Student: What makes this surface hard to bind? I'm looking at the CinA domain protein from Alphaproteobacteria, and the face in question mixes acidic side chains with arginine, lysine and histidine, leaves only small greasy patches between them, and ends in a loop with exposed backbone.

Tutor: That mixture is the problem. A charged side chain that pairs well in one spot may be repelled a few residues away, and burying any polar group without giving it a partner costs energy. A binder has to match charges locally, cover the small greasy patches, and satisfy the loop's backbone. Keep in mind that the structures and the binding outcomes we discuss all come from computation; none has been measured.

Student: Here are the sequences we start from, with the binder a 92-residue minibinder.

Target: MFPPDIEASAARIVAKLRAGHLKVATAESCTGGLIAGAITSIAGSSDVFDQGFVTYANSAKTAMIGVDAGLLEDHGAVSAEVGRAMAEGALKTASADVAVAVTGIAGPGGAMPGKPVGLVFIGLASRQTPTHVQRFEFGDIGRDGVRLATVREALRLLERAGE

Starting binder: QREVSKEEFEELAKLYLEVRDADEKTFLEKLNKLKEKLKELGIKVPTPNRKYKKPKDEKESEEVKEFKLEYRKGLRELYAISEYLWKVYQQQ

Structure prediction before any mutation:
């Protein structure tokens, strides 16, 4: 279903969250639900996965998880500010303990000045710690390549949150 | 910048979370409390300077437009504080 490294990362995340009695939520744009899919592909994930939001349209980011429309207007969807707001919105809306959010440009189109194909922001929000956003530039490695690279890095951030 | 104790970090994180979870009516007030605590501890967090456009909704009063501008500015300040506190968290 997923590449073995993604399956292994997801399994470690599920194990850690189960051990801590923690719930995770996801907010996804460019990955279209693949992060939630990777987590839920693991047996026992129902103990730890709360819900996933696929906020592909900008209006969905506001309507589903409360991303401020002004942030979207000021910075665009593919930005540190929106990535942070998406993670925080997912955390709050789901009443989860940790949330990961992704927004980016998988290509082949969608590049803008200063925002090339392969640009992705991944936000990490938790109940007890400050929100973090990390910028990635994967390059134009194909639409599937950018989406899978995003899944890998989102899972990696979730693993570090459990440490 | 001075080193931040675990106890000082926990207090700052609590105030940060109160701002993050505030509704629009209390956001700026709670943000100011967090900023005052940082000042008390001698911590300066640079915030990128960016001009924001006033909202253009003709149905909204000037007071609402001004609040939306201040709210956006406050979000940027909070985001800078968030990254600072994340770095402190990583170092514990």

Tutor: Two binder helices do most of the work. Helix 1 lies along the target's loop from Ser126 to Thr131, and helix 3 runs over the target's helices and reaches the strand at His132 and Val133. A binder loop around positions 50 to 52 sits near the target's Asp74 and His75.

Student: Take binder position 24, in the loop after helix 1. True or false: compared with the starting design, E24K changes binding very little?

Tutor: False; predicted binding improves, and the swap is carried forward. Glu24 sits close to the target's Asp68, so two negative charges face each other. Lys24 forms a salt bridge with Asp68 instead. The likely reason is simple charge matching: a repulsion becomes an attraction.

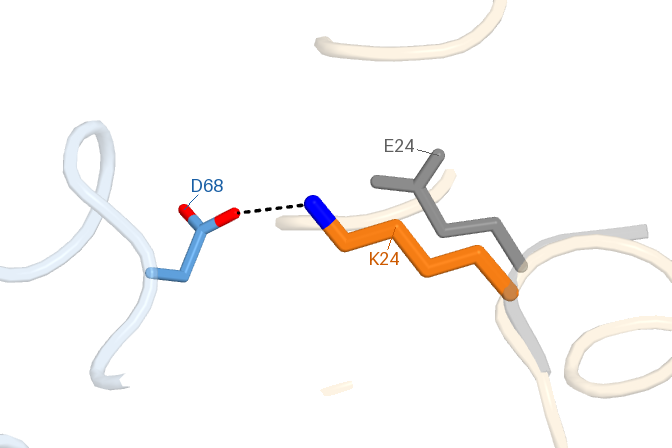
Close-up of E24K, with the old side chain in gray, the new one in orange and the target's Asp68 in blue. Throughout, dashed lines are the polar contacts of just the one model drawn; the description keeps to bonds found in a majority of the models.

Student: Now a double variant: F9Y on helix 1 and R50H in the loop. In which direction does affinity move?

Tutor: Upward, according to the prediction, and both swaps join the best design so far. The contacts don't explain why. Phe9 packs against the target's Pro130, while Tyr9 only grazes it. Arg50 hydrogen-bonds to His75 and packs on it; His50 keeps the packing but not the hydrogen bond. Since the swaps came together, neither can claim the gain.

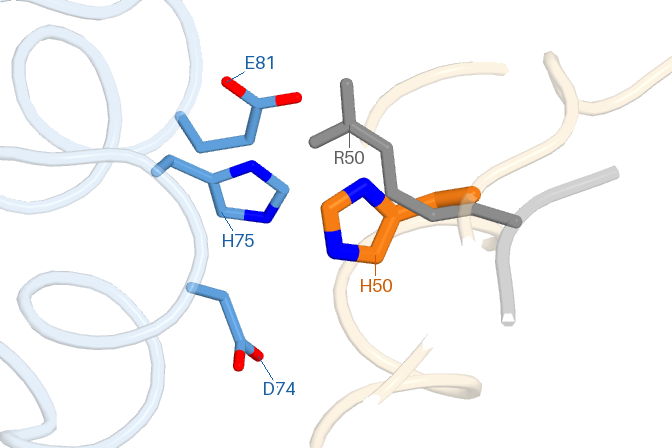
Close-up of R50H beside the target's Asp74, His75 and Glu81.

Student: Would ordering R20M with Y71R, one swap on each main helix, give me a better binder than I have now?

Tutor: No, a far worse one is predicted, so both are dropped. Arg20 packs on the target's Glu88 and hydrogen-bonds to Thr131 and to the backbone of Ser126 and Thr129. Met20 still packs on Glu88, and adds Leu91, but its side chain makes none of those hydrogen bonds. Arg71 gains a salt bridge with Asp68, yet Lys24 loses its own to the same residue. A plausible reason is that a greasy side chain can't satisfy the polar loop, though this pair alone can't separate the two swaps.

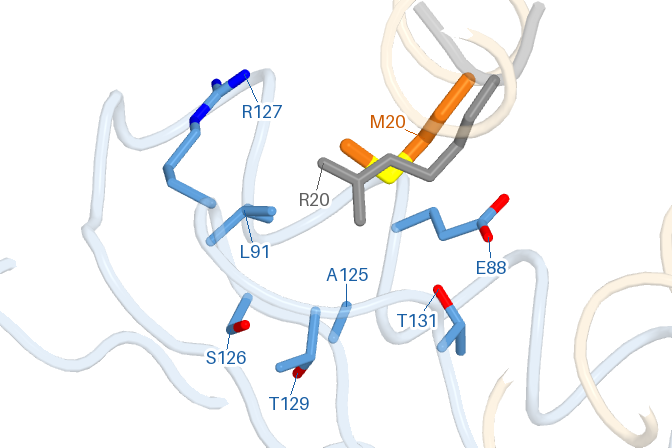
Close-up of R20M with the target's Glu88, Leu91, Ala125, Ser126, Arg127, Thr129 and Thr131.

Student: Is the best design so far improved by Y52E in the loop plus S82A on helix 3?

Tutor: It appears not; the prediction is essentially unchanged, and neither swap is kept. Residue 52 only brushes the target's Asp74, before and after. Ser82 hydrogen-bonds to Arg84 and to the backbone of Thr131, and Ala82 gives up both. Elsewhere, Lys53 picks up contacts with Glu73 and Asp74 while Arg76 loses its salt bridge with Glu81. Perhaps the serine's hydrogen bonds are worth little, but gains elsewhere could also be hiding a cost.

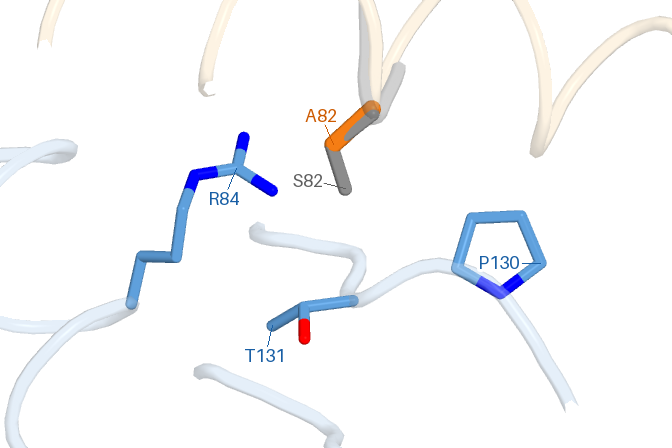
Close-up of S82A with the target's Arg84, Pro130 and Thr131.

Student: True or false: Y16L on helix 1 with E83H on helix 3 leaves binding about where it was?

Tutor: False; predicted binding deteriorates badly, and the variant is rejected. Tyr16 packs on Pro130 and hydrogen-bonds to Thr131, both side chain and backbone. Leu16 keeps only the packing. Glu83 has a salt bridge with the target's Arg84 and hydrogen bonds to His132 and the backbone of Val133; His83 hardly meets Arg84 at all. The loss of polar partners at both positions probably hurts, but the pair doesn't say which matters more.

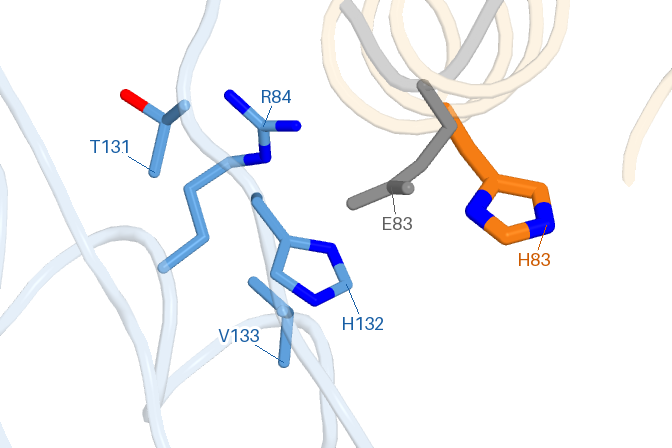
Close-up of E83H with the target's Arg84, Thr131, His132 and Val133.

Student: Suppose position 16 becomes methionine instead, alongside Y71W on helix 3. Which way does affinity go?

Tutor: Downward, and by a large margin in the prediction; the best design so far stands. Met16, like leucine, packs on Pro130 but can't hydrogen-bond to Thr131. Trp71 packs on Asp68 just as Tyr71 does. Ser82 also loses its bond to the backbone of Thr131, and Glu83 its packing on Arg84. The missing tyrosine hydroxyl is a reasonable suspect, though Y71W can't be cleared.

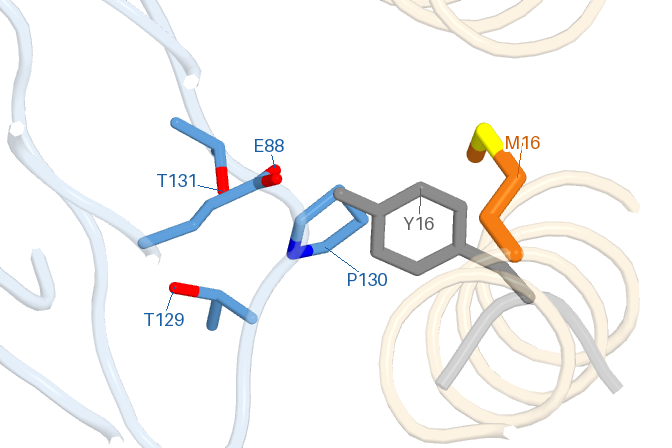
Close-up of Y16M with the target's Glu88, Thr129, Pro130 and Thr131.

Student: What about two neighbors on helix 3, S82D and E83K? Would that order get me a better binder?

Tutor: No, a far worse binder is expected, and neither swap is adopted. Asp82 does gain a salt bridge with Arg84, but it also lies close to the target's Glu88, another negative charge. Lys83 holds no steady contact, so everything Glu83 did with Arg84, His132 and Val133 is gone. The inference is that a positive charge is unwelcome beside Arg84, but the two swaps remain entangled.

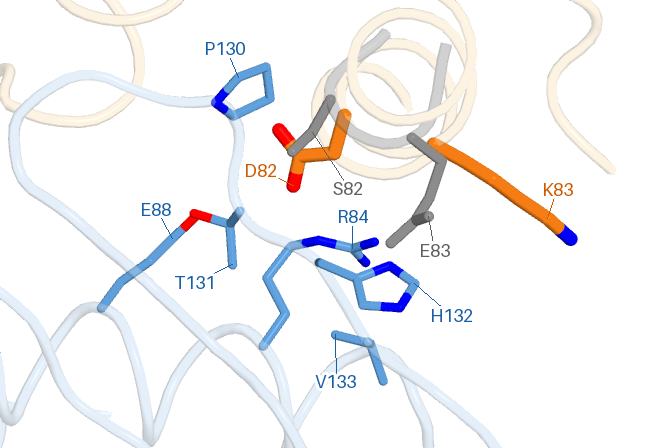
Close-up of S82D and E83K with the target's Arg84, Glu88, Pro130, Thr131, His132 and Val133.

Student: Is the binder improved by Y16T together with L17Y, side by side on helix 1?

Tutor: It appears not; predicted binding stays about the same, so the pair is set aside. Thr16 has no steady contact with the target, so the bonds to Thr131 and the packing on Pro130 disappear. Leu17 merely packs on Gln128, whereas Tyr17 packs on Gln128 and Thr129 and hydrogen-bonds to the backbone of both. New bonds at 17 may be paying for those lost at 16, which would fit the poor results for leucine and methionine there.

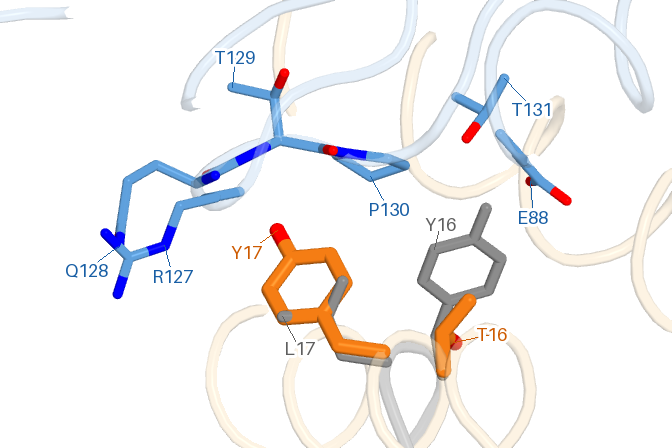
Close-up of L17Y and Y16T with the target's Glu88, Arg127, Gln128, Thr129, Pro130 and Thr131.

Student: R20K keeps the positive charge on helix 1. True or false: that makes very little difference?

Tutor: False; the prediction is far weaker binding, and Arg20 stays. This swap is alone, so the verdict belongs to it. Lys20 still packs on Glu88 and hydrogen-bonds to the backbone of Ser126, but it loses the bonds to Thr129's backbone and to Thr131. Charge alone seems not to be enough: arginine has more hydrogen-bonding groups to spread over the loop.

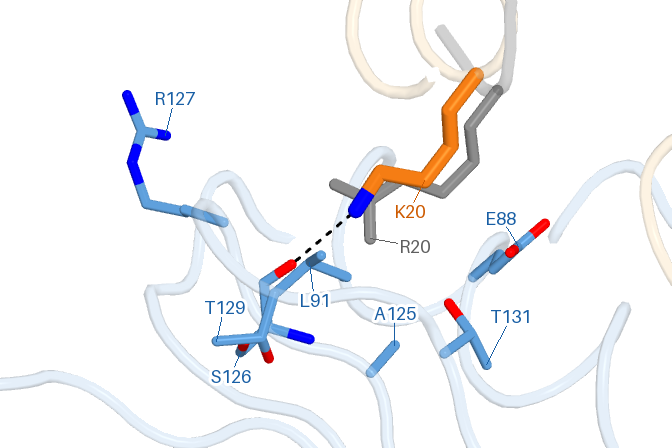
Close-up of R20K with the target's Glu88, Leu91, Ala125, Ser126, Arg127, Thr129 and Thr131.

Student: And Y9R with R20P, both on helix 1? Predict the direction.

Tutor: Downward again, with a large predicted loss, and both are discarded. Arg9 has no steady contact, where Tyr9 had only a slight one with Pro130. Pro20 packs on Glu88 but makes none of Arg20's hydrogen bonds. Losing those probably accounts for much of the drop, in line with R20K. Proline also tends to disrupt a helix, and Y9R may add its own share.

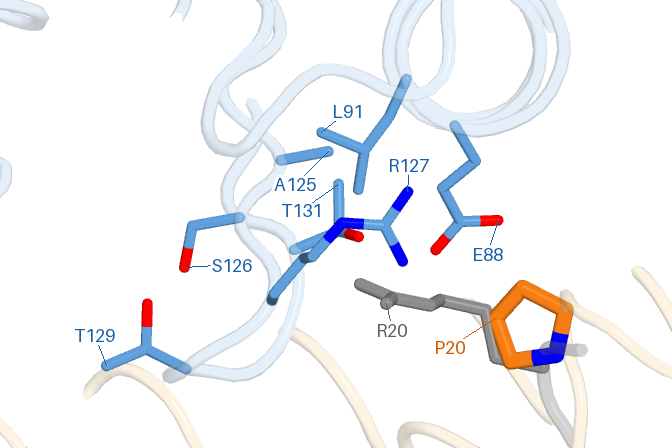
Close-up of R20P with the target's Glu88, Leu91, Ala125, Ser126, Arg127, Thr129 and Thr131.

Student: Next door, would ordering D21Q give me a better binder?

Tutor: No, an equivalent one by the prediction, so Asp21 is retained. Asp21 comes near the target's Lys92 without engaging it firmly, and Gln21 does the same. Opposite charges help only when they actually pair, which probably explains why removing this one costs nothing.

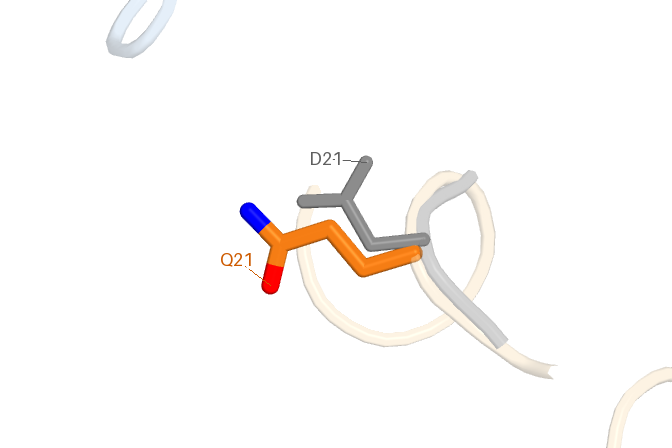
Close-up of D21Q, where no target residue is close enough to be drawn.

Student: Is the best design so far improved by T47V in the loop plus S82A on helix 3?

Tutor: It appears not; nothing much changes in the prediction, and the design is left alone. Position 47 has no steady contact with either residue. Ala82 again loses the hydrogen bonds to Arg84 and to Thr131's backbone. With a silent partner this time, the result supports the idea that those serine bonds add little overall.

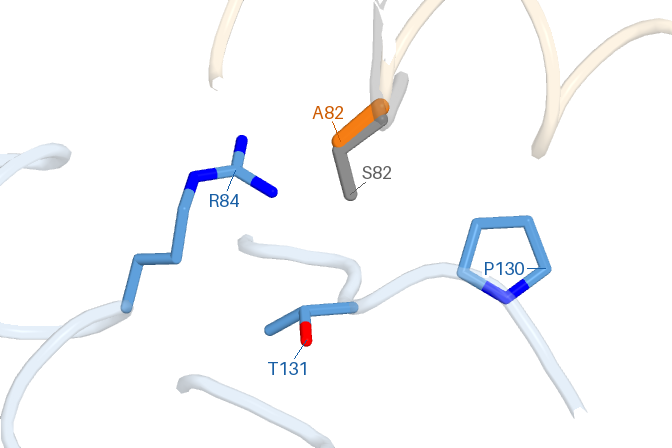
Close-up of S82A with the target's Arg84, Pro130 and Thr131.

Student: L17Y returns, now with Tyr16 intact and Y89R near the end of helix 3. True or false: binding barely moves?

Tutor: False; predicted binding improves, and both swaps are carried forward. Tyr17 hydrogen-bonds to the backbone of Gln128 and Thr129 and packs on Thr129. Tyr89 packs on Thr129; Arg89 keeps that and adds hydrogen bonds to the backbone of Gly162 and Glu163. Longer or more polar side chains reaching exposed backbone is the likely theme, with the credit shared between them.

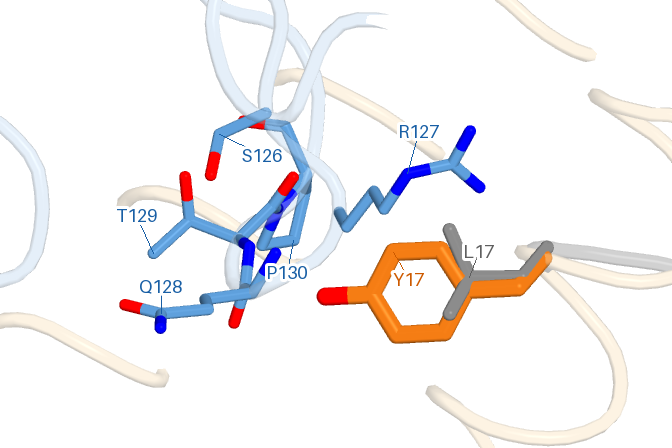
Close-up of L17Y with the target's Ser126, Arg127, Gln128, Thr129 and Pro130.

Student: Y52F just removes a hydroxyl in the loop. Which way does affinity shift?

Tutor: Neither way, as far as the prediction can tell, so Tyr52 remains. Tyr52 packs on Asp74, and Phe52 touches it only lightly. The hydroxyl had no hydrogen bond to the target, so there was probably little to lose.

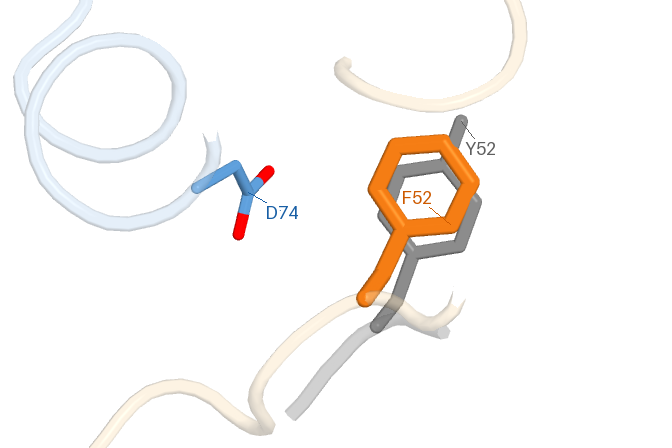
Close-up of Y52F with the target's Asp74.

Student: Would I get a better binder by ordering R72H with E83Y, both on helix 3?

Tutor: No, a far worse one is predicted, and both are refused. Arg72 packs on Gly70 and Asp74 and forms salt bridges with Glu73 and Asp74; Glu83 has its salt bridge and hydrogen bonds as before. For the variant, the model doesn't settle on a trustworthy placement, so the new contacts can't be read. Losing two well-paired charges could be the cause, but that is only an inference.

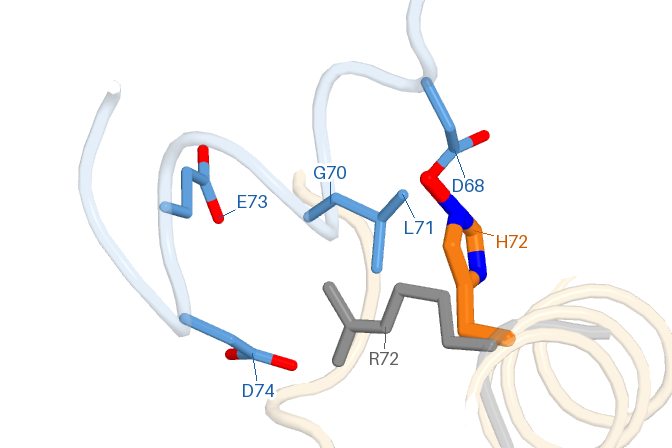
Close-up of R72H with the target's Asp68, Gly70, Leu71, Glu73 and Asp74.

Student: Is it improved by R72M with E83K instead?

Tutor: It appears not; binding is predicted to worsen, and the swaps are not kept. Met72 still packs on Gly70 but can't form salt bridges with Glu73 and Asp74. Lys83 once more finds no steady partner. Tyr52 gains contact with His75, evidently not enough to compensate. Lost charge pairing is the probable reason, with the blame undivided.

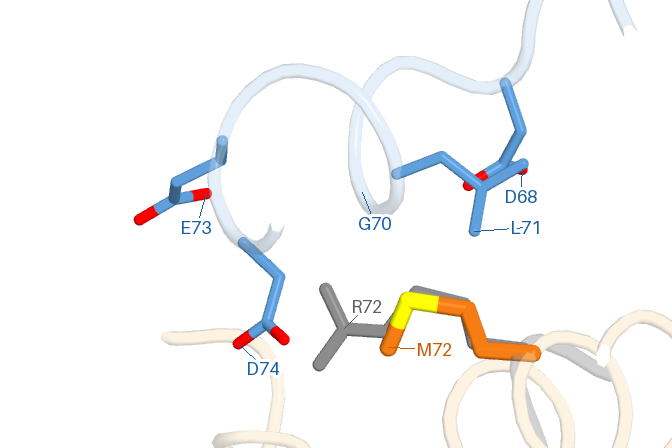
Close-up of R72M with the target's Asp68, Gly70, Leu71, Glu73 and Asp74.

Student: True or false: Y79N, alone in the middle of helix 3, changes very little?

Tutor: False; predicted binding deteriorates, and Tyr79 stays. Tyr79 packs on Leu71, Glu81 and Arg84. Asn79 packs only on Arg84, and a new hydrogen bond there doesn't make up the difference. A small polar side chain probably covers too little of this patch.

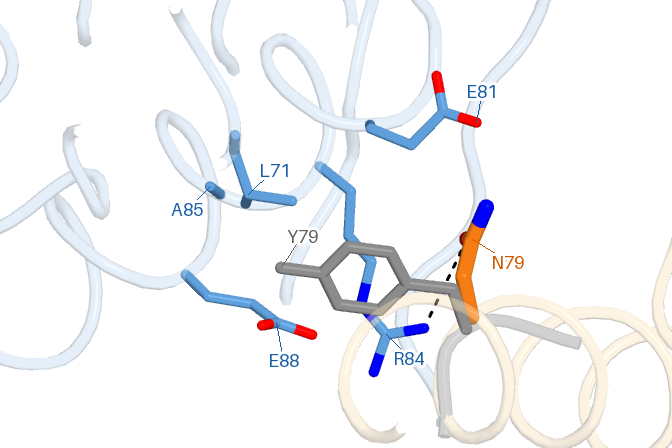
Close-up of Y79N with the target's Leu71, Glu81, Arg84, Ala85 and Glu88.

Student: So which design ends up best overall?

Tutor: The starting design plus E24K, F9Y, R50H, L17Y and Y89R. Its binding is predicted to be far better than the start's, and the model is confident of the interface.

Final binder: QREVSKEEYEELAKLYYEVRDADKKTFLEKLNKLKEKLKELGIKVPTPNHKYKKPKDEKESEEVKEFKLEYRKGLRELYAISEYLWKVRQQQ

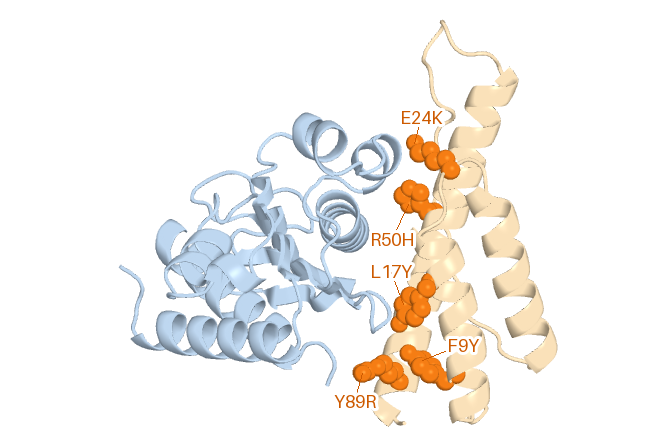
The whole final complex, with the target in pale blue, the binder in pale orange and the side chains that differ from the start as orange spheres.

Student: What does this target want from a binder, then?

Tutor: The predictions favor arginine at position 20 most clearly. Lysine alone fails there, and methionine and proline fail in company, so the loop from Ser126 to Thr131 seems to want a side chain with several hydrogen bonds to offer. They also favor a positive charge at 24, facing Asp68, and a large aromatic at 79, over Leu71 and Arg84.

Student: And the positions that were only changed in pairs?

Tutor: Hold those more loosely. Glu83 suits Arg84, His132 and Val133, and every variant that replaced it fared worse, but always with a second swap. Arg72, facing Glu73 and Asp74, was replaced only alongside Glu83. Tyr16 looks useful for Thr131, though threonine was tolerated when Tyr17 arrived with it. Tyr17 and Arg89 are favored as a pair that reaches loop backbone, and Tyr9 and His50 as a pair whose benefit the contacts leave unexplained.

Student: Where is there freedom, and what should I avoid?

Tutor: Alanine at 82, phenylalanine or glutamate at 52, glutamine at 21 and valine at 47 all look neutral, so those positions have room for other needs. Avoid a negative charge facing Asp68, and be wary of a positive one beside Arg84. Don't trade a well-paired polar side chain for a merely greasy one, and don't expect a matching charge to help unless it truly reaches its partner.